# Reading a nanobody interface with a YopX domain protein

The target is a YopX protein domain-containing protein from Flavobacterium hercynium, possibly a single domain of it: MKKIYFFLDKLLKRVKIRVVSFFEKRIFALKVILKCNNMSLKLDSVKNGKTPDKEVVWIEVTSNTNLKGYALVDKTFDSEEKVSNEFRHVFFFPDVIVEKGDWVAVTTGVGKNKTSSVGGLKFHWIYWQSDKCVWNDAGGDNAWLIKYTIENKIQVPPVINN

The starting binder is a 122-residue nanobody (VHH): QVQLVETGGGLVQAGGSLRLSCAASGNISSINDVGWYRQAPGKQRELVAAILRGDRTGYADSVQGRFTISRDNAKNAVYLQMNSLTPEDTAVYFCNAAARVFQIVFGTDAYWGQGTQVTVSS

Predicted starting complex, target first:
Amino acid sequence: MKKIYFFLDKLLKRVKIRVVSFFEKRIFALKVILKCNNMSLKLDSVKNGKTPDKEVVWIEVTSNTNLKGYALVDKTFDSEEKVSNEFRHVFFFPDVIVEKGDWVAVTTGVGKNKTSSVGGLKFHWIYWQSDKCVWNDAGGDNAWLIKYTIENKIQVPPVINN
Amino acid sequence: QVQLVETGGGLVQAGGSLRLSCAASGNISSINDVGWYRQAPGKQRELVAAILRGDRTGYADSVQGRFTISRDNAKNAVYLQMNSLTPEDTAVYFCNAAARVFQIVFGTDAYWGQGTQVTVSS
Repeated sequence: MKKIYFFLDKLLKRVKIRVVSFFEKRIFALKVILKCNNMSLKLDSVKNGKTPDKEVVWIEVTSNTNLKGYALVDKTFDSEEKVSNEFRHVFFFPDVIVEKGDWVAVTTGVGKNKTSSVGGLKFHWIYWQSDKCVWNDAGGDNAWLIKYTIENKIQVPPVINN
Repeated sequence: QVQLVETGGGLVQAGGSLRLSCAASGNISSINDVGWYRQAPGKQRELVAAILRGDRTGYADSVQGRFTISRDNAKNAVYLQMNSLTPEDTAVYFCNAAARVFQIVFGTDAYWGQGTQVTVSS
């Protein structure tokens, strides 16, 4: 009787170790899947150029969302090559509903926003309406796609010169 | 550094079918997306089908339901199955390949094949 229980207890510990390792692998795989699905927009690339109409930021839509609530920012560095608390340029996206698999093209220059299909691929053409380049620093740039919420607003009166 | 060769073109009667092949060779590890274009005499080259990373596909309205694009990664080949052909499908068909979707769509910085003629007789 005691020898049988000792053998069974040792076997159950070995089985328990294998089961724990199996669940740990499944939990890790689920964590990876959930991490991959928490993003709605993916910065793909930036095509820079000499003029605003030649600069384009390409974004892949990875899950259904509204572009409203996102901004595209040029994150600058200070003179010591540290990340600054300033954004040099900020573009707030318009109210546009986009679907998984769509593409968003943000052109720096002037144009009319539109949605079109090319070869069955859906494109949202969006214009920053700037007369100056954004992605043209000699040392390069950092493009950030940020998501924001507005907590509250107040009106600021104009300066009155009497 | 990347070579694309189209095959499978030819003469076919209206209502018939053809299967085009785009075979890739060379430094193909960076290629993710493939498009099929066609150019009819006197017309601009148009994108008719695309297959992207993850095998997501798109089709021009003029070919939707008649053409099917597919990929065989083991053979480094992309296929265009063309069914219910009409004389309006007569064109030189080109494949292009690139790492980015915008390169396929605009044809800039993409690799191109030399094309294969498809002729559909009435």

The target's site spans strands bearing Lys42, Asp44, Ser45, Lys47, Trp58, Gly101, Trp103, Val118, Leu121, Phe123 and Trp125, plus a loop containing Gly119 and Gly120. The nanobody approaches mainly through its CDR2 and CDR3 loops. Numbering runs sequentially along each chain, without an antibody scheme, and every edit is to the binder.

All structures and outcomes here are computed predictions, not laboratory measurements.

## Step 1: Val105Ile/Phe106Leu

Problem: In CDR3, Val105 rests against the target's Val118 and Phe123, and Phe106 against its Trp58 and Trp125. How do isoleucine and leucine compare?

Solution: The design ranks worse, so the start remains the running best. Both residues keep their partners and Ile105 adds the target's Leu121, while the binder's framework Leu47 loses the target's Gly119. Leucine may suit the tryptophans less than a ring does, but the edits cannot be separated.

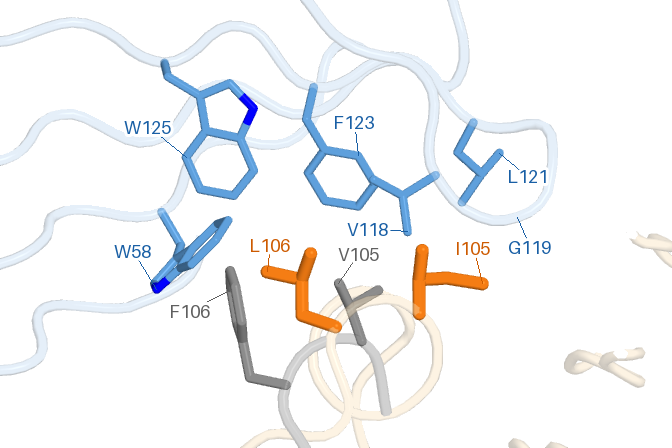
Val105Ile/Phe106Leu near the target's Trp58, Val118, Phe123 and Trp125, with old side chains gray, new ones orange and target residues blue. In every panel, a dashed line is a polar contact in that particular model; the text follows the consensus of the predictions, so the two can differ.

## Step 2: Val101Met

Problem: Val101 in CDR3 touches the target's Trp103. What happens with a longer, flexible methionine?

Solution: It ranks far worse and is dropped. The complex cannot be modelled reliably, so no contacts are available to explain why.

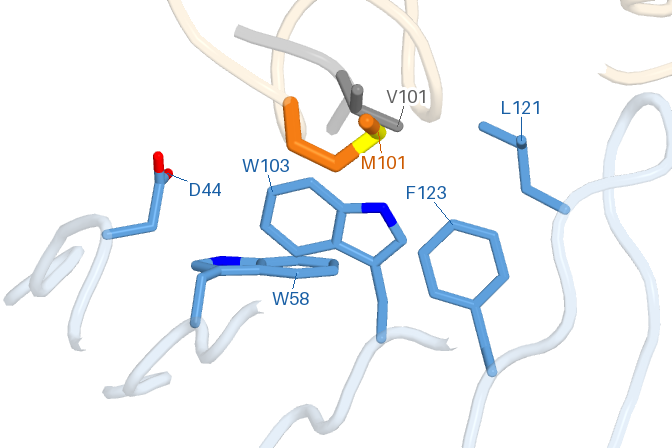
Val101Met with the target's Trp58, Trp103, Leu121 and Phe123.

## Step 3: Arg100Leu

Problem: Arg100 in CDR3 forms a salt bridge with the target's Asp44. How does leucine fare there?

Solution: Leucine ranks worse and is not kept. It only grazes the target's Asp44 and Ser45, and the binder's Arg53 takes up a bridge to Asp44. A hydrocarbon side chain probably makes a poor neighbor for this polar patch.

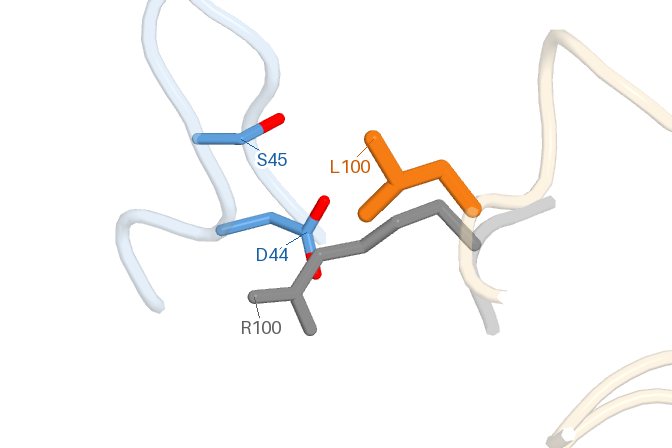
Arg100Leu beside the target's Asp44 and Ser45.

## Step 4: Phe102Leu

Problem: Phe102 in CDR3 lies against the target's Trp58. What follows from exchanging its ring for leucine?

Solution: This design ranks far worse, leaving the start in place. No dependable binding arrangement emerges, so a need for a broad aromatic face here is only a plausible guess.

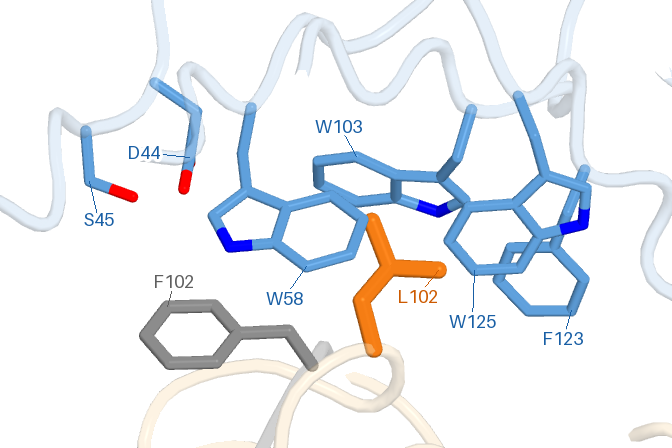
Phe102Leu with the target's Trp58, Trp103, Phe123 and Trp125.

## Step 5: Gly58Val

Problem: Gly58 in CDR2 makes only faint contact with the target's Gly119, Gly120 and Leu121. What does adding a valine side chain do?

Solution: It ranks better and becomes the running best. Val58 nestles against the target's Val118, Gly119 and Leu121, probably filling space that glycine leaves empty. The binder also shifts: its Arg56, Phe102 and Phe106 gain the target's Leu121, Trp103 and Phe123, respectively. Its Leu47 loses its contacts, and its Tyr59 loses a backbone hydrogen bond to the target's Gly119.

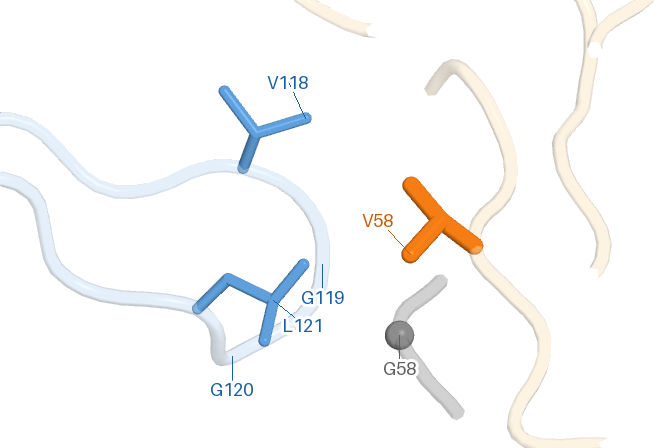
Gly58Val beside the target's Val118, Gly119, Gly120 and Leu121.

## Step 6: Val105Leu/Asp109Thr

Problem: In CDR3, Val105 meets the target's Val118 and Phe123, while Asp109 brushes its Lys47. How do leucine and threonine perform together?

Solution: The pair ranks far worse and is discarded. Leu105 keeps the same partners, and Thr109 has no consistent contact. Altered shape at 105 or lost negative charge near the lysine could be responsible, but the contacts do not settle it.

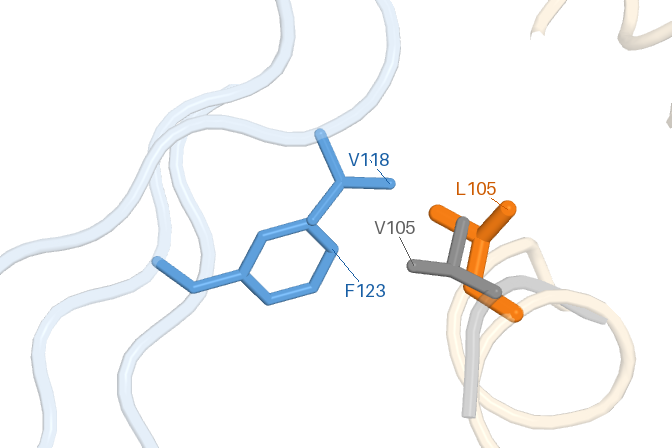
Val105Leu against the target's Val118 and Phe123.

## Step 7: Thr108Glu

Problem: Thr108 in CDR3 has no lasting contact with the target. What is the effect of a longer, acidic glutamate?

Solution: Glutamate ranks better, and joins Val58 in the running best. It forms a salt bridge with the target's Lys47, the likely source of the gain. The binder's Arg53 also bridges to the target's Asp44, and its Arg56 leaves the target's Leu121 to hydrogen-bond with the Gly101 backbone. The binder's Phe102 loses the target's Trp103.

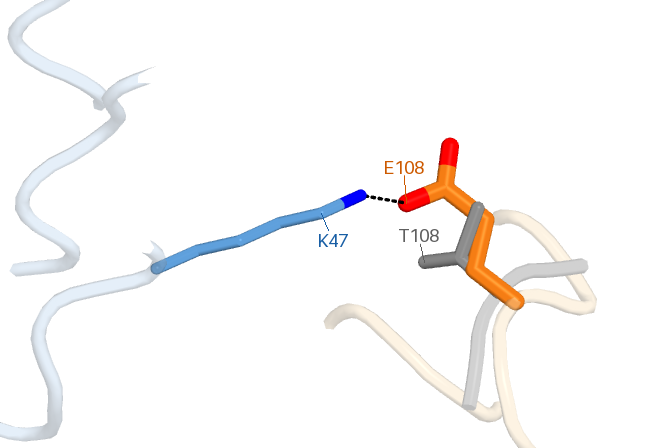
Thr108Glu with the target's Lys47.

## Step 8: Val58Asn

Problem: The binder's Val58 now sits against the target's Gly119 and Leu121. How does polar asparagine compare?

Solution: The ranking is about the same, and valine stays. Asn58 touches the target's Gly120 and Leu121 and hydrogen-bonds to the Gly120 backbone. The binder's Leu47 and Tyr59 re-engage this region, while its Arg53 bridge disappears. Apparently either a polar or a nonpolar compact side chain can serve.

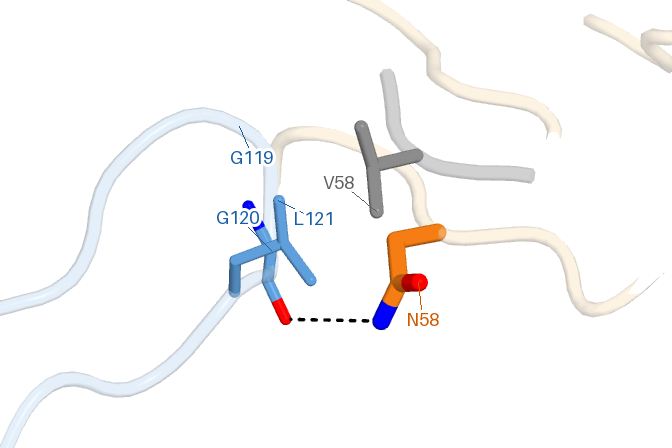
Val58Asn beside the target's Gly119, Gly120 and Leu121.

## Step 9: Val101Tyr

Problem: The binder's Val101 still contacts the target's Trp103. What happens with tyrosine in its place?

Solution: Tyrosine ranks far worse and is set aside. It meets the target's Leu121 and Phe123 instead of Trp103, which the binder's Phe102 picks up, and the binder's Arg53 loses its bridge. The rigid ring may fit awkwardly among these bulky residues.

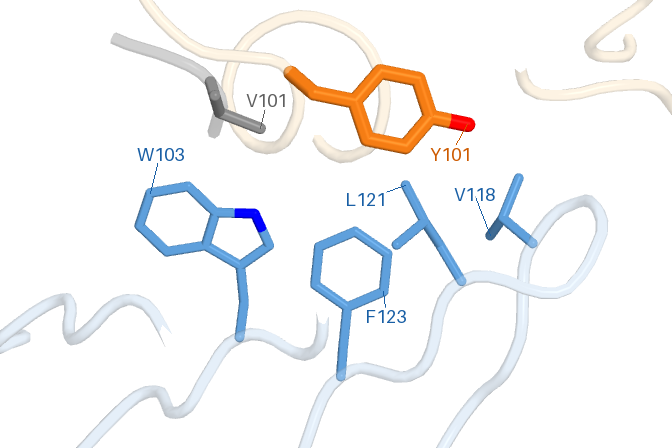
Val101Tyr with the target's Trp103, Leu121 and Phe123.

## Step 10: Val58Gly/Glu108Val

Problem: The binder's Val58 contacts the target's Gly119 and Leu121, and its Glu108 pairs with the target's Lys47. Where do glycine and valine leave the design?

Solution: It ranks far worse, so Val58 and Glu108 remain. Gly58 hardly reaches the target, Val108 makes no stable contact, and the binder's Arg53 and Arg56 lose their links to the target's Asp44 and Gly101. Steps 5 and 7 suggest that both edits contribute, though their shares are unknown.

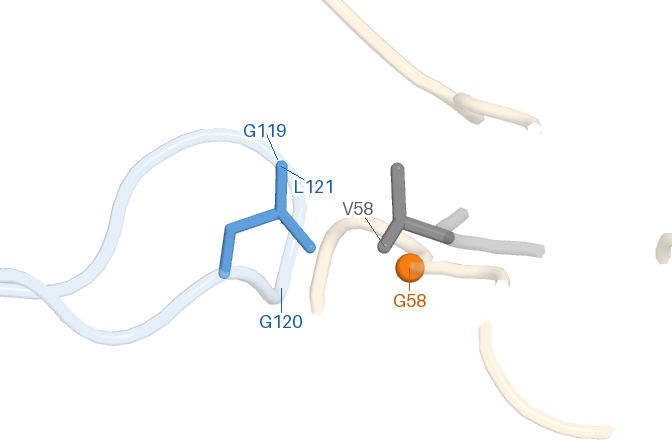
Val58Gly beside the target's Gly119, Gly120 and Leu121.

## Step 11: Val101Met/Phe102Trp

Problem: The binder's Val101 touches the target's Trp103, and its Phe102 the target's Trp58. What comes of enlarging both, to methionine and tryptophan?

Solution: The combination ranks better and becomes the running best. Met101 spreads across the target's Trp58, Trp103, Leu121 and Phe123. Trp102 lies against the target's Trp58 and Lys47 and hydrogen-bonds to its Ser45, although the binder's Arg53 bridge is lost.

Flexible methionine plausibly molds to the hydrophobic patch, while tryptophan offers both a wide ring and a hydrogen-bond donor. Yet methionine alone ranked far worse in step 2. Positions 58, 102 and 108 all differ here, so context seems to matter, and neither edit earns sole credit.

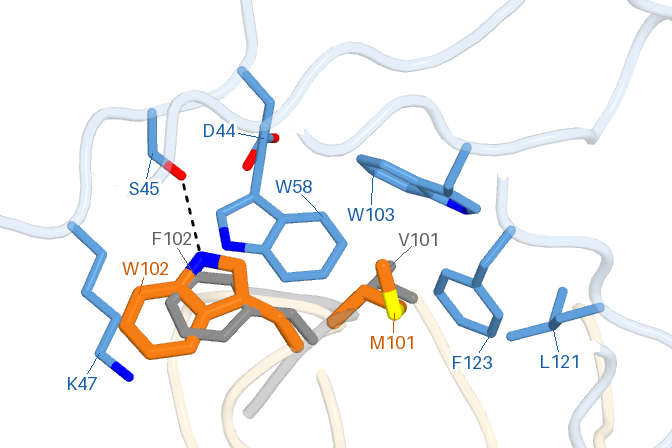
Val101Met/Phe102Trp with the target's Ser45, Lys47, Trp58, Trp103, Leu121 and Phe123.

## Step 12: Met101Gly/Phe106Met

Problem: The binder's Met101 covers the target's Trp58, Trp103, Leu121 and Phe123, and its Phe106 meets Trp58, Phe123 and Trp125. How do glycine and methionine compare?

Solution: They rank far worse, and neither is carried forward. Gly101 scarcely touches the target, and Met106 loses Trp58. The binder's Trp102 trades the target's Ser45 and Lys47 for Asp44 and Trp103. Thinner coverage of the aromatic patch is the likely cost, though it cannot be assigned to one edit.

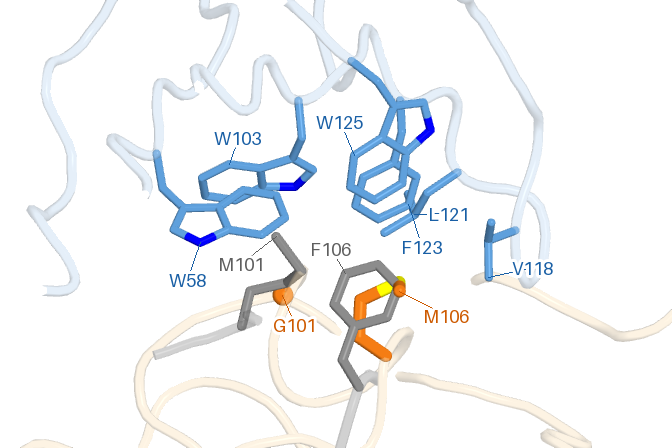
Met101Gly/Phe106Met with the target's Trp58, Trp103, Phe123 and Trp125.

## Step 13: Tyr59Glu/Arg100Lys

Problem: Tyr59 in CDR2 skims the target's Gly119, while Arg100 in CDR3 bridges to its Asp44 and touches Ser45. What do glutamate and lysine do?

Solution: The design ranks about level, and the running best stands. Glu59 remains marginal, and Lys100 reproduces arginine's contacts, presumably because it retains a positive charge on a long chain.

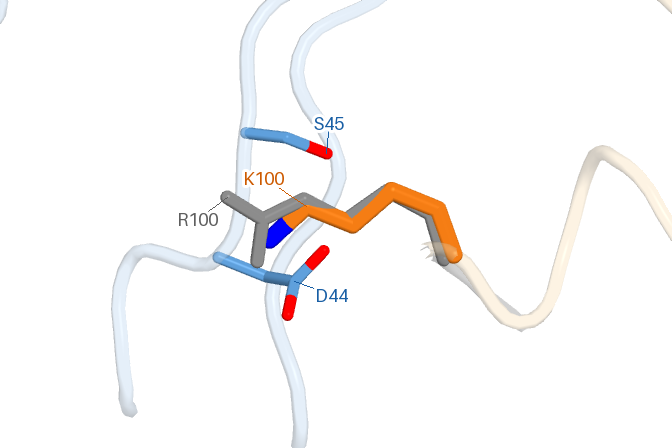
Arg100Lys beside the target's Asp44 and Ser45.

## Step 14: Leu52Lys

Problem: Leu52 in CDR2 lightly contacts the target's Leu121. How does a charged lysine fare?

Solution: Lysine ranks far worse and is not adopted. It forms a salt bridge with the target's Glu60, but the binder's Met101 loses the target's Trp58 and Trp103, and its Trp102 gains Asp44 and Trp103. The new charge pair may come at the expense of CDR3's hydrophobic fit.

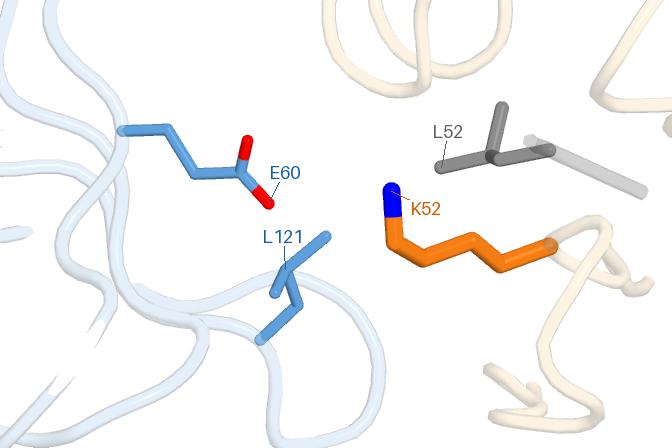
Leu52Lys with the target's Glu60 and Leu121.

## Step 15: Tyr59Met

Problem: The binder's Tyr59 just reaches the target's Gly119. What is the result with methionine?

Solution: The ranking is essentially unchanged, so tyrosine stays. Met59 forms a backbone-to-backbone hydrogen bond with the target's Gly119, and the binder's Arg53 bridges to the target's Glu60. Backbone bonds need no particular side chain, which may explain this position's tolerance.

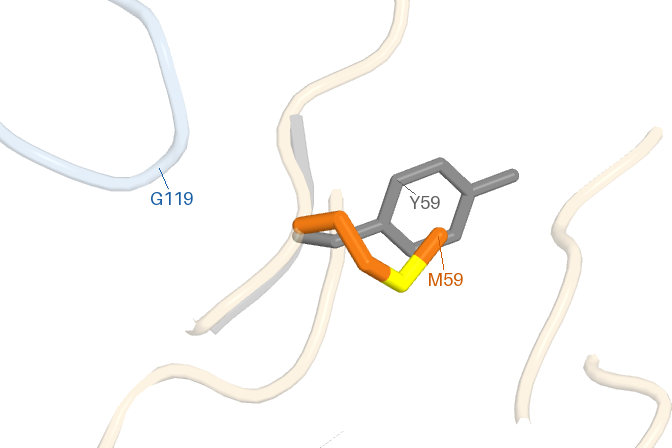
Tyr59Met beside the target's Gly119.

## Step 16: Arg100His

Problem: The binder's Arg100 pairs with the target's Asp44 and rests on its Ser45. How does histidine compare?

Solution: Histidine ranks about the same, and arginine is retained. His100 hydrogen-bonds to the target's Asp44 and still touches Ser45. Taken with lysine and leucine, this suggests that a hydrogen-bond donor suffices without a full positive charge.

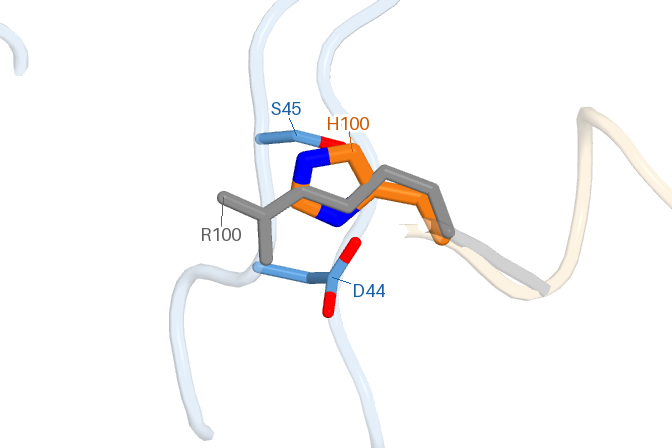
Arg100His beside the target's Asp44 and Ser45.

## The final design and what the target wants

The overall best comes from step 11 and carries Gly58Val/Val101Met/Phe102Trp/Thr108Glu: QVQLVETGGGLVQAGGSLRLSCAASGNISSINDVGWYRQAPGKQRELVAAILRGDRTVYADSVQGRFTISRDNAKNAVYLQMNSLTPEDTAVYFCNAAARMWQIVFGEDAYWGQGTQVTVSS

It ranks far better than the start, and its interface is predicted with confidence, although the binder's Arg53 sits near the like-charged Lys42 of the target.

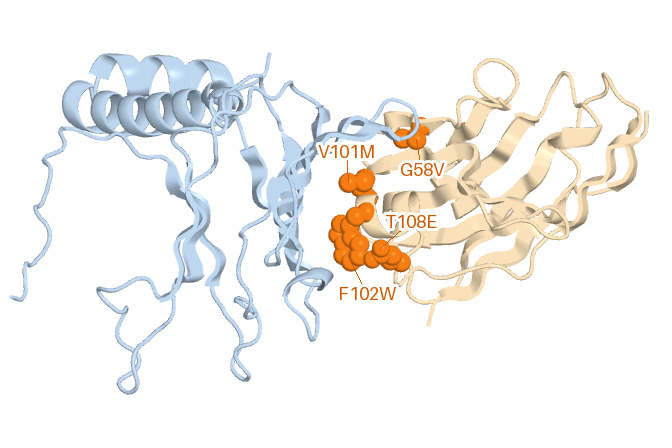
The whole final complex, with the target pale blue, the binder pale orange and side chains that differ from the start as orange spheres.

The predictions favor a hydrophobic CDR3 over the target's Trp58, Trp103, Val118, Leu121, Phe123 and Trp125. In the binder, that means methionine at 101 together with tryptophan at 102, alongside Val105 and Phe106, whose replacements were tried only in paired edits.

Around this core, they favor a donor at binder position 100 (arginine, lysine or histidine) for the target's Asp44, and glutamate at 108 for its Lys47. In CDR2, valine or asparagine at 58 suits the target's glycine loop, Arg56 bonds to the target's Gly101 backbone, and position 59 is tolerant.

They disfavor glycine at binder position 58, leucine at 100 or 102, tyrosine at 101, methionine at 101 alone in the starting design, and lysine at 52. That lysine shows that a new salt bridge need not improve predicted binding when central hydrophobic contacts are lost along the way.